# Reshaping a nanobody against a Campylobacter DUF2695 protein

The target is a DUF2695 domain-containing protein from Campylobacter.

Target sequence: MPELGDKFMQLFEILDAQLHEHGCDHSLKLTEQILVNLGVKDVLSVLAWLEEQGGYCDCEVMLNVEQKFEYLD

Starting nanobody, numbered sequentially along the chain: EVQLVESGGGLVQPGGSLRLSCAASGSFSRISKQAWYRQAPGKGRELVAGILRNGYIKYADSVKGRFTISRDNAKNTLYLQMNSLRPEDTAVYYCAFRIRLPGDPHARRYWGQGTLVTVSS

The predicted pose of the binder on its target:
């Protein structure tokens, strides 16, 4: 798992809103844009890791990958 | 407080059908994801089907064409229609909603207690 601190949590919140507004084109377009905008250093490595977890598109990131995160209170 | 209650499980023969329901109670502002998971004895929990706020639906390959996820947003209720059941579908089925409550910095996952589905002769 890439060490992104709270940026994964921010990704999921922004991605939910972006998917609601734009839908999913079966790619990681929104996820990539969000990671870039969050200042993630190695976006391509994060995208590759997301695909390894079953996140081949923006919707799958929310469906398959988000479930693997434990949120801190 | 958010509470999810599953119902509709039971014992059926191979080829049979069941319909699971998951009713959510409490106050919500936004539900971003609703999903069914299952856990067979001695195995990890797996996603069966999920539906996102925007309506996107995904099924596990093992259930595609046999199971149908649906929801009634007015009742905050999630459904799973399970047809052509097989012994390998035997598991405890859990519903989960990803909900952001007013005042929370991010959404949280809320789980039901589970409902047992047994497919056997």
């Amino acid at each position: 798992m890439p060490e992104l601190g709270d940026k994964f949590m921010q990704l999921f919140e922004i991605l939910d809103a972006q998917l609601h507004e734009h839908g999913c084109d079966h790619s990681l377009k929104l996820t990539e844009q969000i990671l870039v905008n969050l200042g993630v250093k190695d976006v391509l490595s994060v995208l590759a890791w997301l695909e390894e977890q079953g996140g081949y598109c923006d919707c799958e990131v929310m469906l398959n990958v988000e479930q693997k995160f434990e949120y801190l209170d | 407080e958010v509470q999810l209650v599953e119902s509709g499980g039971g014992l059926v023969q191979p080829g049979g059908s069941l319909r699971l329901s998951c009713a959510a109670s409490g106050s919500f502002s936004r539900i971003s994801k609703q999903a069914w998971y299952r856990q067979a004895p001695g195995k990890g929990r797996e996603l069966v089907a999920g539906i996102l706020r925007n309506g996107y639906i995904k099924y596990a390959d093992s259930v595609k064409g046999r199971f149908t996820i649906s929801r009634d947003n007015a009742k905050n209720t999630l459904y799973l229609q399970m047809n052509s059941l097989r012994p390998e579908d035997t598991a405890v089925y859990y519903c989960a909603f990803r909900i952001r409550l007013p005042g929370d910095p991010h959404a949280r996952r809320y789980w039901g207690q589970g409902t047992l589905v047994t497919v056997s002769s």

All structures and binding effects here are computed, not measured.

## 1. Positions 32 and 53

Against the starting design, a binder with arginine in place of Ser32 and leucine in place of Arg53 likely loses heavily on binding. Ser32, in CDR1, rests against the target's Asp16, while Arg53, in CDR2, forms a salt bridge with that aspartate and leans on the target's His20. The candidate yields no reliable model of the complex, so crowding at 32 or lost polarity at 53 is only a guess.

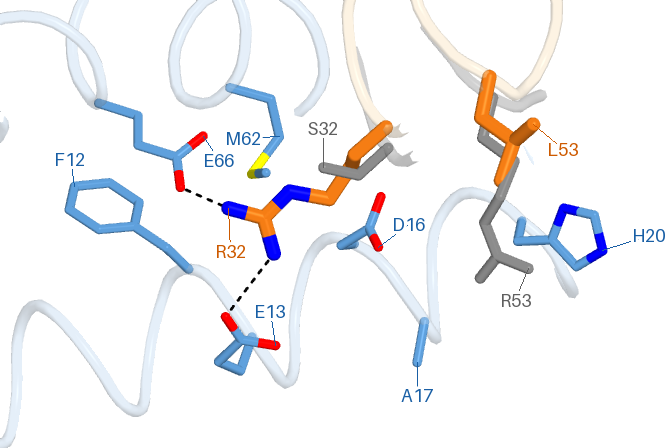
Arginine at 32 and leucine at 53 near the target's Asp16 and His20, with old side chains gray, new ones orange and target residues blue. In every panel, a dashed line is a polar contact in that particular model; the discussion ignores those that don't recur across predictions.

## 2. Position 109

If the binder takes on leucine in place of Arg109, in CDR3, its engagement will likely be enhanced. The arginine's salt bridge and backbone hydrogen bond to the target's Glu66 give way to leucine lying against Gln67 and Glu70. Nearby, framework residues Tyr37 and Arg45 gain backbone hydrogen bonds with the target's Leu63 and Gln67, though other contacts, including binder Arg30's salt bridge to Glu13, disappear. A better fit may outweigh the lost charge pairs. Leu109 carries forward.

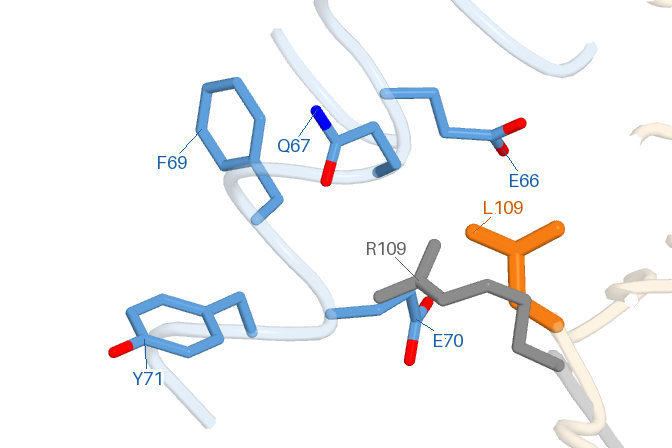
Leucine in place of Arg109, beside the target's Glu66, Gln67 and Glu70.

## 3. Position 50

With valine in place of Gly50, the target is predicted to be bound far worse than by the best design so far. This CDR2 glycine just grazes the target's Leu63, and the valine version cannot be placed with confidence. There may be no room for a branched side chain here.

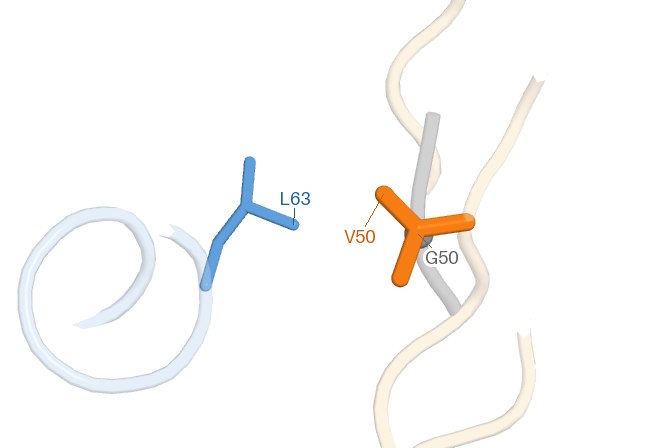
Valine in place of Gly50, with the target's Leu63.

## 4. Positions 33 and 52

Against the best design so far, glutamine in place of Lys33 with threonine in place of Leu52 likely loses badly on binding. Lys33, in CDR1, pairs with the target's Glu66, hydrogen-bonds to the Met62 backbone and touches Leu63. Leu52, in CDR2, covers the target's Cys59 and Leu63. No dependable pose emerges, and either the lost charge or the reduced hydrophobic surface could be responsible.

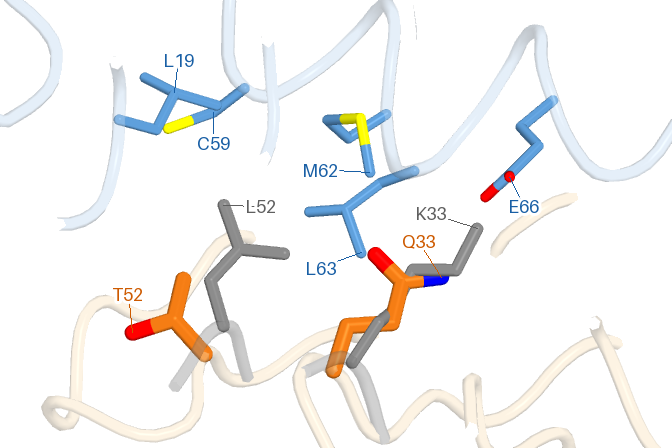
Glutamine at 33 and threonine at 52, overlaid on the earlier pose near the target's Cys59, Met62, Leu63 and Glu66.

## 5. Positions 53 and 56

If the binder takes on aspartate in place of Arg53 and phenylalanine in place of Tyr56, both in CDR2, its engagement will likely be enhanced. Asp53 hydrogen-bonds to the target's His20, but sits near the like-charged Asp16, formerly Arg53's partner. The ring at 56 shifts from the target's His26 and Cys59 to Cys59 and Leu63. Binder residues Ser32 and Arg98 gain contacts with Asp16, perhaps offsetting the lost salt bridge. Neither swap can be credited alone, and both carry forward.

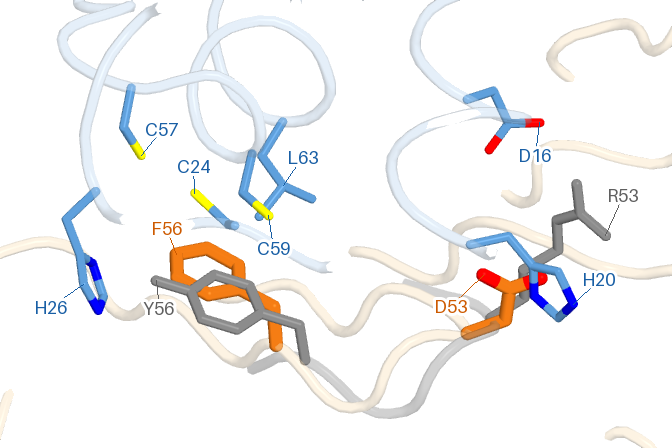
Aspartate at 53 and phenylalanine at 56, with the target's Asp16, His20, His26, Cys59 and Leu63.

## 6. Positions 56 and 58

With tyrosine in place of Phe56 and glycine in place of Lys58, the target is predicted to be bound better than by the best design so far. Position 58, in CDR2, gives up its salt bridge to the target's Glu60. The restored tyrosine now hydrogen-bonds to that glutamate and spreads across His26, Cys59 and Leu63. Removing the lysine may let the ring settle in, though the swaps are not tested separately. Both are kept.

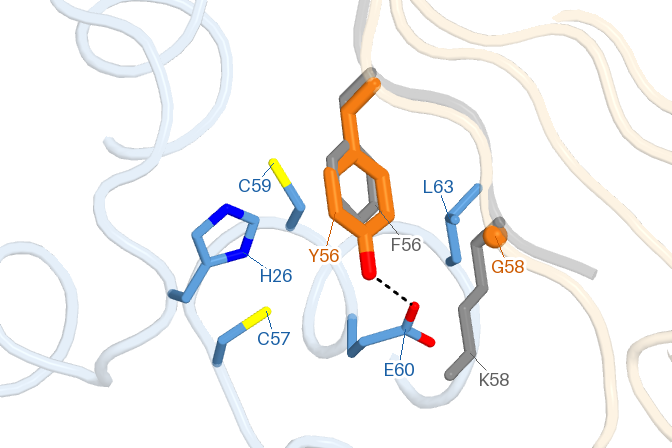
Tyrosine at 56 and glycine at 58, with the target's His26, Cys59, Glu60 and Leu63.

## 7. Positions 53 and 56

Against the best design so far, serine in place of Asp53 with arginine in place of Tyr56 likely loses by a wide margin. Ser53 looks comfortable, hydrogen-bonding with the target's Asp16 and His20. Arg56 reaches the target's Cys24 backbone and still touches Cys59, but leaves His26, Glu60 and Leu63. Binder residues Lys33 and Leu52 also lose packing. The new hydrogen bonds apparently cannot replace that broad contact.

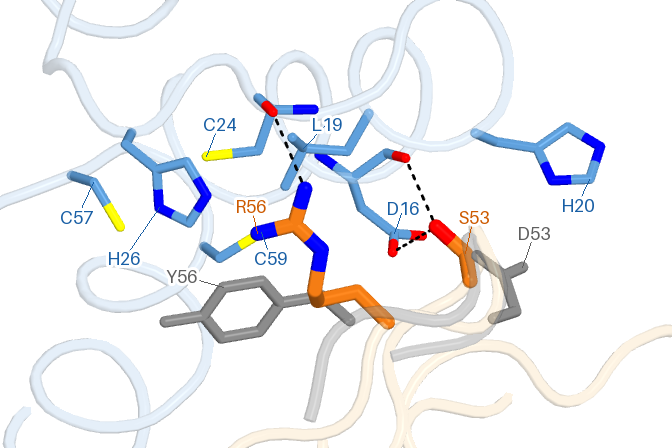
Serine at 53 and arginine at 56, with the target's Asp16, His20, Cys24 and Cys59.

## 8. Positions 30 and 109

If the binder takes on serine in place of Arg30 and arginine in place of Leu109, its engagement will likely be severely impaired. Arg30, in CDR1, pairs with the target's Asp16 and lies against His20, whereas serine makes no lasting contact. Arg109 recovers its salt bridge to Glu66 but abandons Gln67 and Glu70, and binder Tyr37 loses its backbone hydrogen bond. Both swaps plausibly contribute, since the second reverses candidate 2.

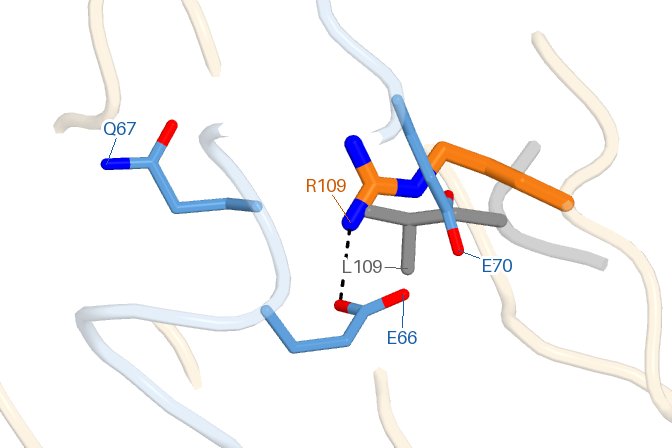
Arginine in place of Leu109, with the target's Glu66, Gln67 and Glu70.

## 9. Positions 53 and 58

With serine in place of Asp53 and tyrosine in place of Gly58, the target is expected to be bound much worse than by the best design so far. Ser53 keeps a hydrogen bond to the target's His20. Tyr58 settles against the target's Glu60 and Leu63, while binder Tyr56 loses its hold on Glu60. The rings may compete for space, although the serine could share the blame.

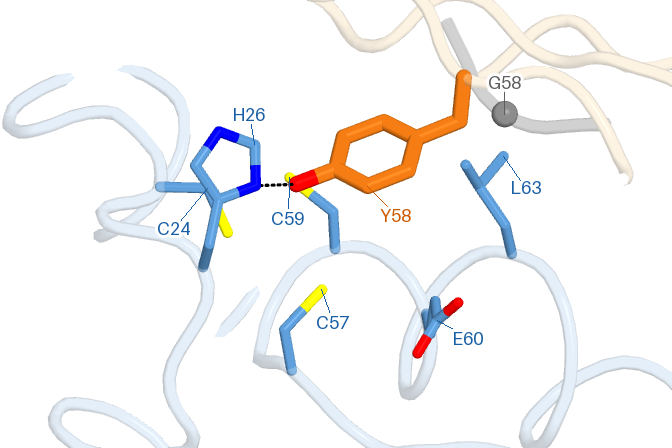
Tyrosine in place of Gly58, near the target's Glu60 and Leu63.

## 10. Positions 30 and 98

Against the best design so far, lysine in place of both Arg30 and Arg98 likely loses on binding. Lys30 misses the target's Asp16 and only brushes His20. Lys98, in CDR3, retains salt bridges to Asp16 and Glu66 but no longer nestles against Asp16 and Met62. The charges are unchanged, which suggests that arginine's reach and flat guanidinium group matter at one or both sites.

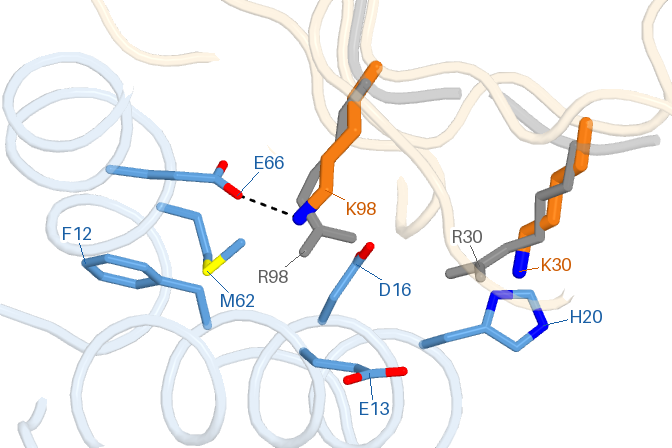
Lysines at 30 and 98, with the target's Asp16, His20, Met62 and Glu66.

## 11. Positions 53 and 56

If the binder takes on tyrosine in place of Asp53 and phenylalanine in place of Tyr56, its engagement will likely be greatly impaired. Tyr53 touches the target's His20 without hydrogen-bonding to it. Phe56 keeps the target's Cys59 and Leu63 but loses His26 and, lacking a hydroxyl, the bond to Glu60. Phenylalanine was part of candidate 5's gain, so its effect may depend on its neighbors, or Tyr53 may be the larger problem.

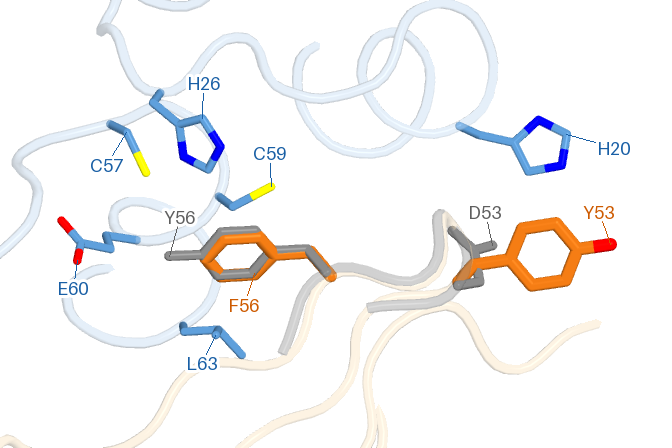
Tyrosine at 53 and phenylalanine at 56, with the target's His20, His26, Cys59, Glu60 and Leu63.

## 12. Positions 30 and 109

With glycine in place of Arg30 and methionine in place of Leu109, the target is predicted to be bound worse than by the best design so far. Gly30 offers nothing to the target's Asp16 or His20. Met109 stays against the target's Glu70 and trades Gln67 for Glu66. The missing arginine is the more obvious loss, but methionine's share is unknown.

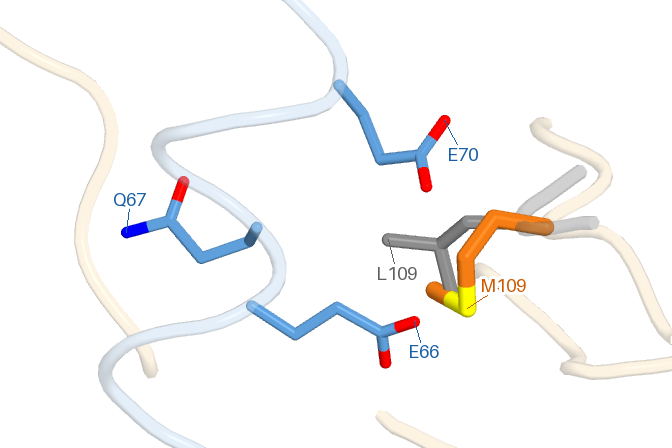
Methionine in place of Leu109, beside the target's Glu66, Gln67 and Glu70.

## 13. Positions 53 and 109

Against the best design so far, glutamate in place of Asp53 with isoleucine in place of Leu109 likely loses heavily. Glu53 still hydrogen-bonds to the target's His20, while Ile109 keeps Glu70 but loses Gln67. Binder Arg30 gains a hydrogen bond to His20, but Ser32, Tyr37 and Asn54 lose theirs to the target. Small changes in length and branching seem to unsettle the wider interface.

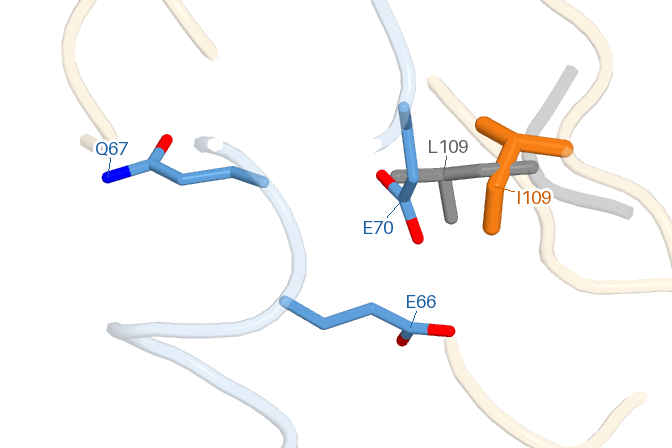
Isoleucine in place of Leu109, beside the target's Glu66, Gln67 and Glu70.

## 14. Positions 30 and 50

If the binder takes on lysine in place of Arg30 and serine in place of Gly50, its engagement will likely be sharply impaired. No trustworthy pose remains to show what happens at the target's Asp16, His20 or Leu63. Candidate 10 could still be placed with Lys30, hinting that even serine is too much at 50.

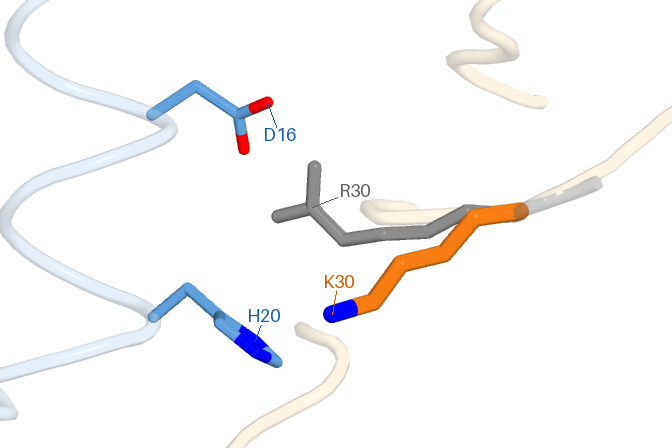
Lysine in place of Arg30, overlaid on the earlier pose near the target's Asp16 and His20.

## 15. Positions 30 and 32

With asparagine in place of Arg30 and alanine in place of Ser32, the target is expected to be bound worse than by the best design so far. Asn30 has no stable partner, and Ala32 lacks the hydroxyl that hydrogen-bonded to the target's Asp16. CDR1 thus loses its polar grip on that aspartate, a likely reason for the decline.

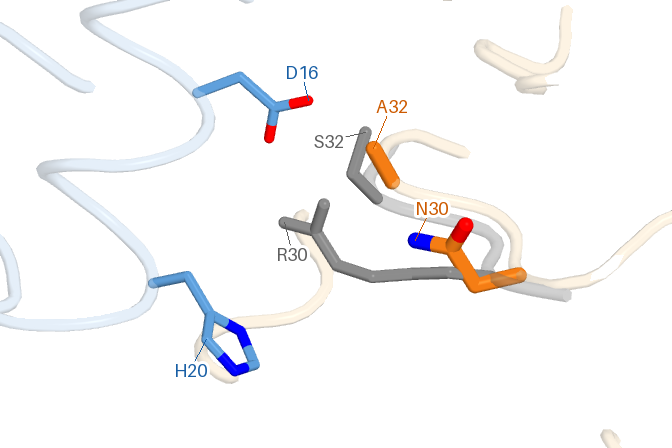
Asparagine at 30 and alanine at 32, with the target's Asp16 and His20.

## 16. Position 32

Against the best design so far, lysine in place of Ser32 likely loses badly on binding. The lysine turns serine's hydrogen bond with the target's Asp16 into a salt bridge, but binder Arg30 loses its own bridge to that residue. The long cation seems to displace an existing partner, suggesting that a small side chain suits this spot.

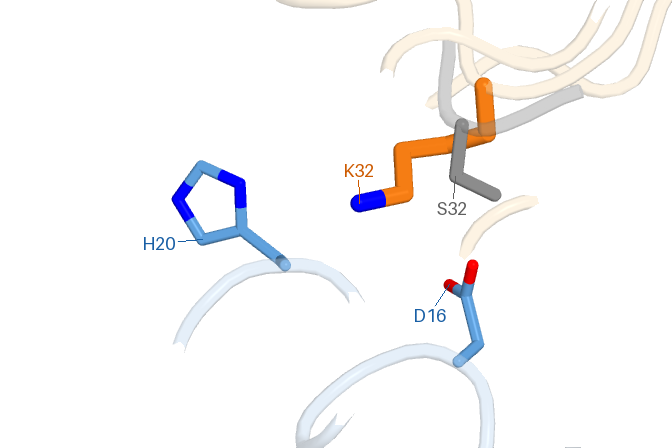
Lysine in place of Ser32, with the target's Asp16 and His20.

## 17. Position 50

If the binder takes on leucine in place of Gly50, its engagement will likely be greatly impaired. A hydrophobic partner for the target's Leu63 sounds reasonable, yet the glycine's slight contact gives way to an uncertain pose. As with valine, lack of space is a plausible cause.

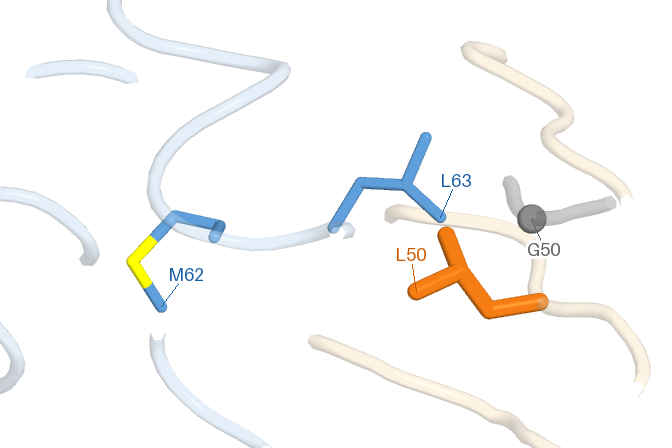
Leucine in place of Gly50, with the target's Met62 and Leu63.

## 18. Positions 50 and 109

With isoleucine in place of Gly50 and asparagine in place of Leu109, the target is predicted to be bound far worse than by the best design so far. The complex cannot be modelled convincingly, so the fate of the contacts with the target's Leu63, Gln67 and Glu70 is unknown. Earlier results make bulk at 50 a sufficient explanation, leaving asparagine's effect unresolved.

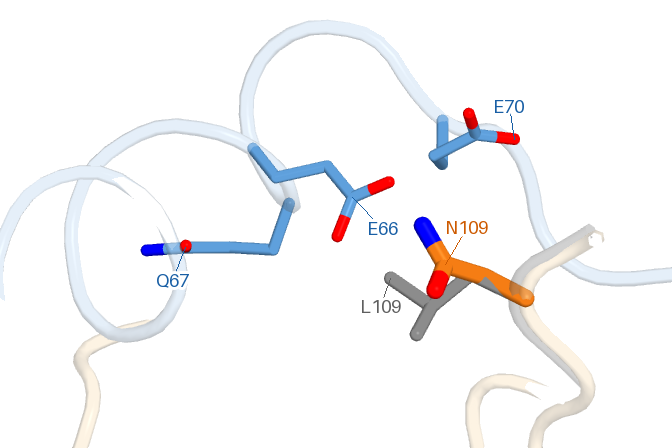
Asparagine in place of Leu109, overlaid on the earlier pose near the target's Glu66, Gln67 and Glu70.

## The resulting design

Candidate 6 is the best overall, with aspartate in place of Arg53, glycine in place of Lys58 and leucine in place of Arg109. It is predicted to bind far better than the start, and its modelled interface is moderately confident.

Final sequence: EVQLVESGGGLVQPGGSLRLSCAASGSFSRISKQAWYRQAPGKGRELVAGILDNGYIGYADSVKGRFTISRDNAKNTLYLQMNSLRPEDTAVYYCAFRIRLPGDPHARLYWGQGTLVTVSS

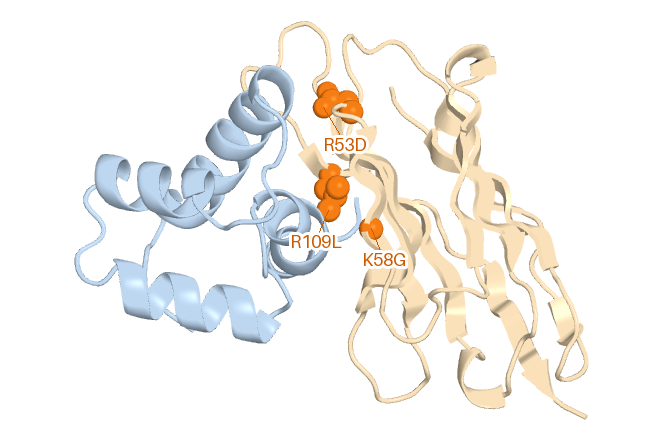
The final complex, with the target pale blue, the binder pale orange and side chains that differ from the start as orange spheres.

## What this target wants

The predictions favor selective use of positive charge against this acidic surface. Binder residues Arg30 and Arg98 engage the target's Asp16, while Lys33 and Arg98 engage Glu66. Position 32 does best as a small hydrogen-bonding serine, and aspartate at 53 meets the target's His20 in the top design, though its benefit is never isolated.

Around the target's Cys59 and Leu63, the models favor hydrophobic Leu52 and aromatic Tyr56, whose hydroxyl reaches Glu60, with glycine leaving room at 50 and 58. Leucine is preferred at 109, against the target's Gln67 and Glu70, with framework residues Tyr37, Arg45, Leu47 and Trp111 lining the same helix.

The predictions argue against any added side chain at 50, long cations at 32, a second ring at 58 and shortening Arg30. They also caution against chasing salt bridges: every improving candidate gives one up.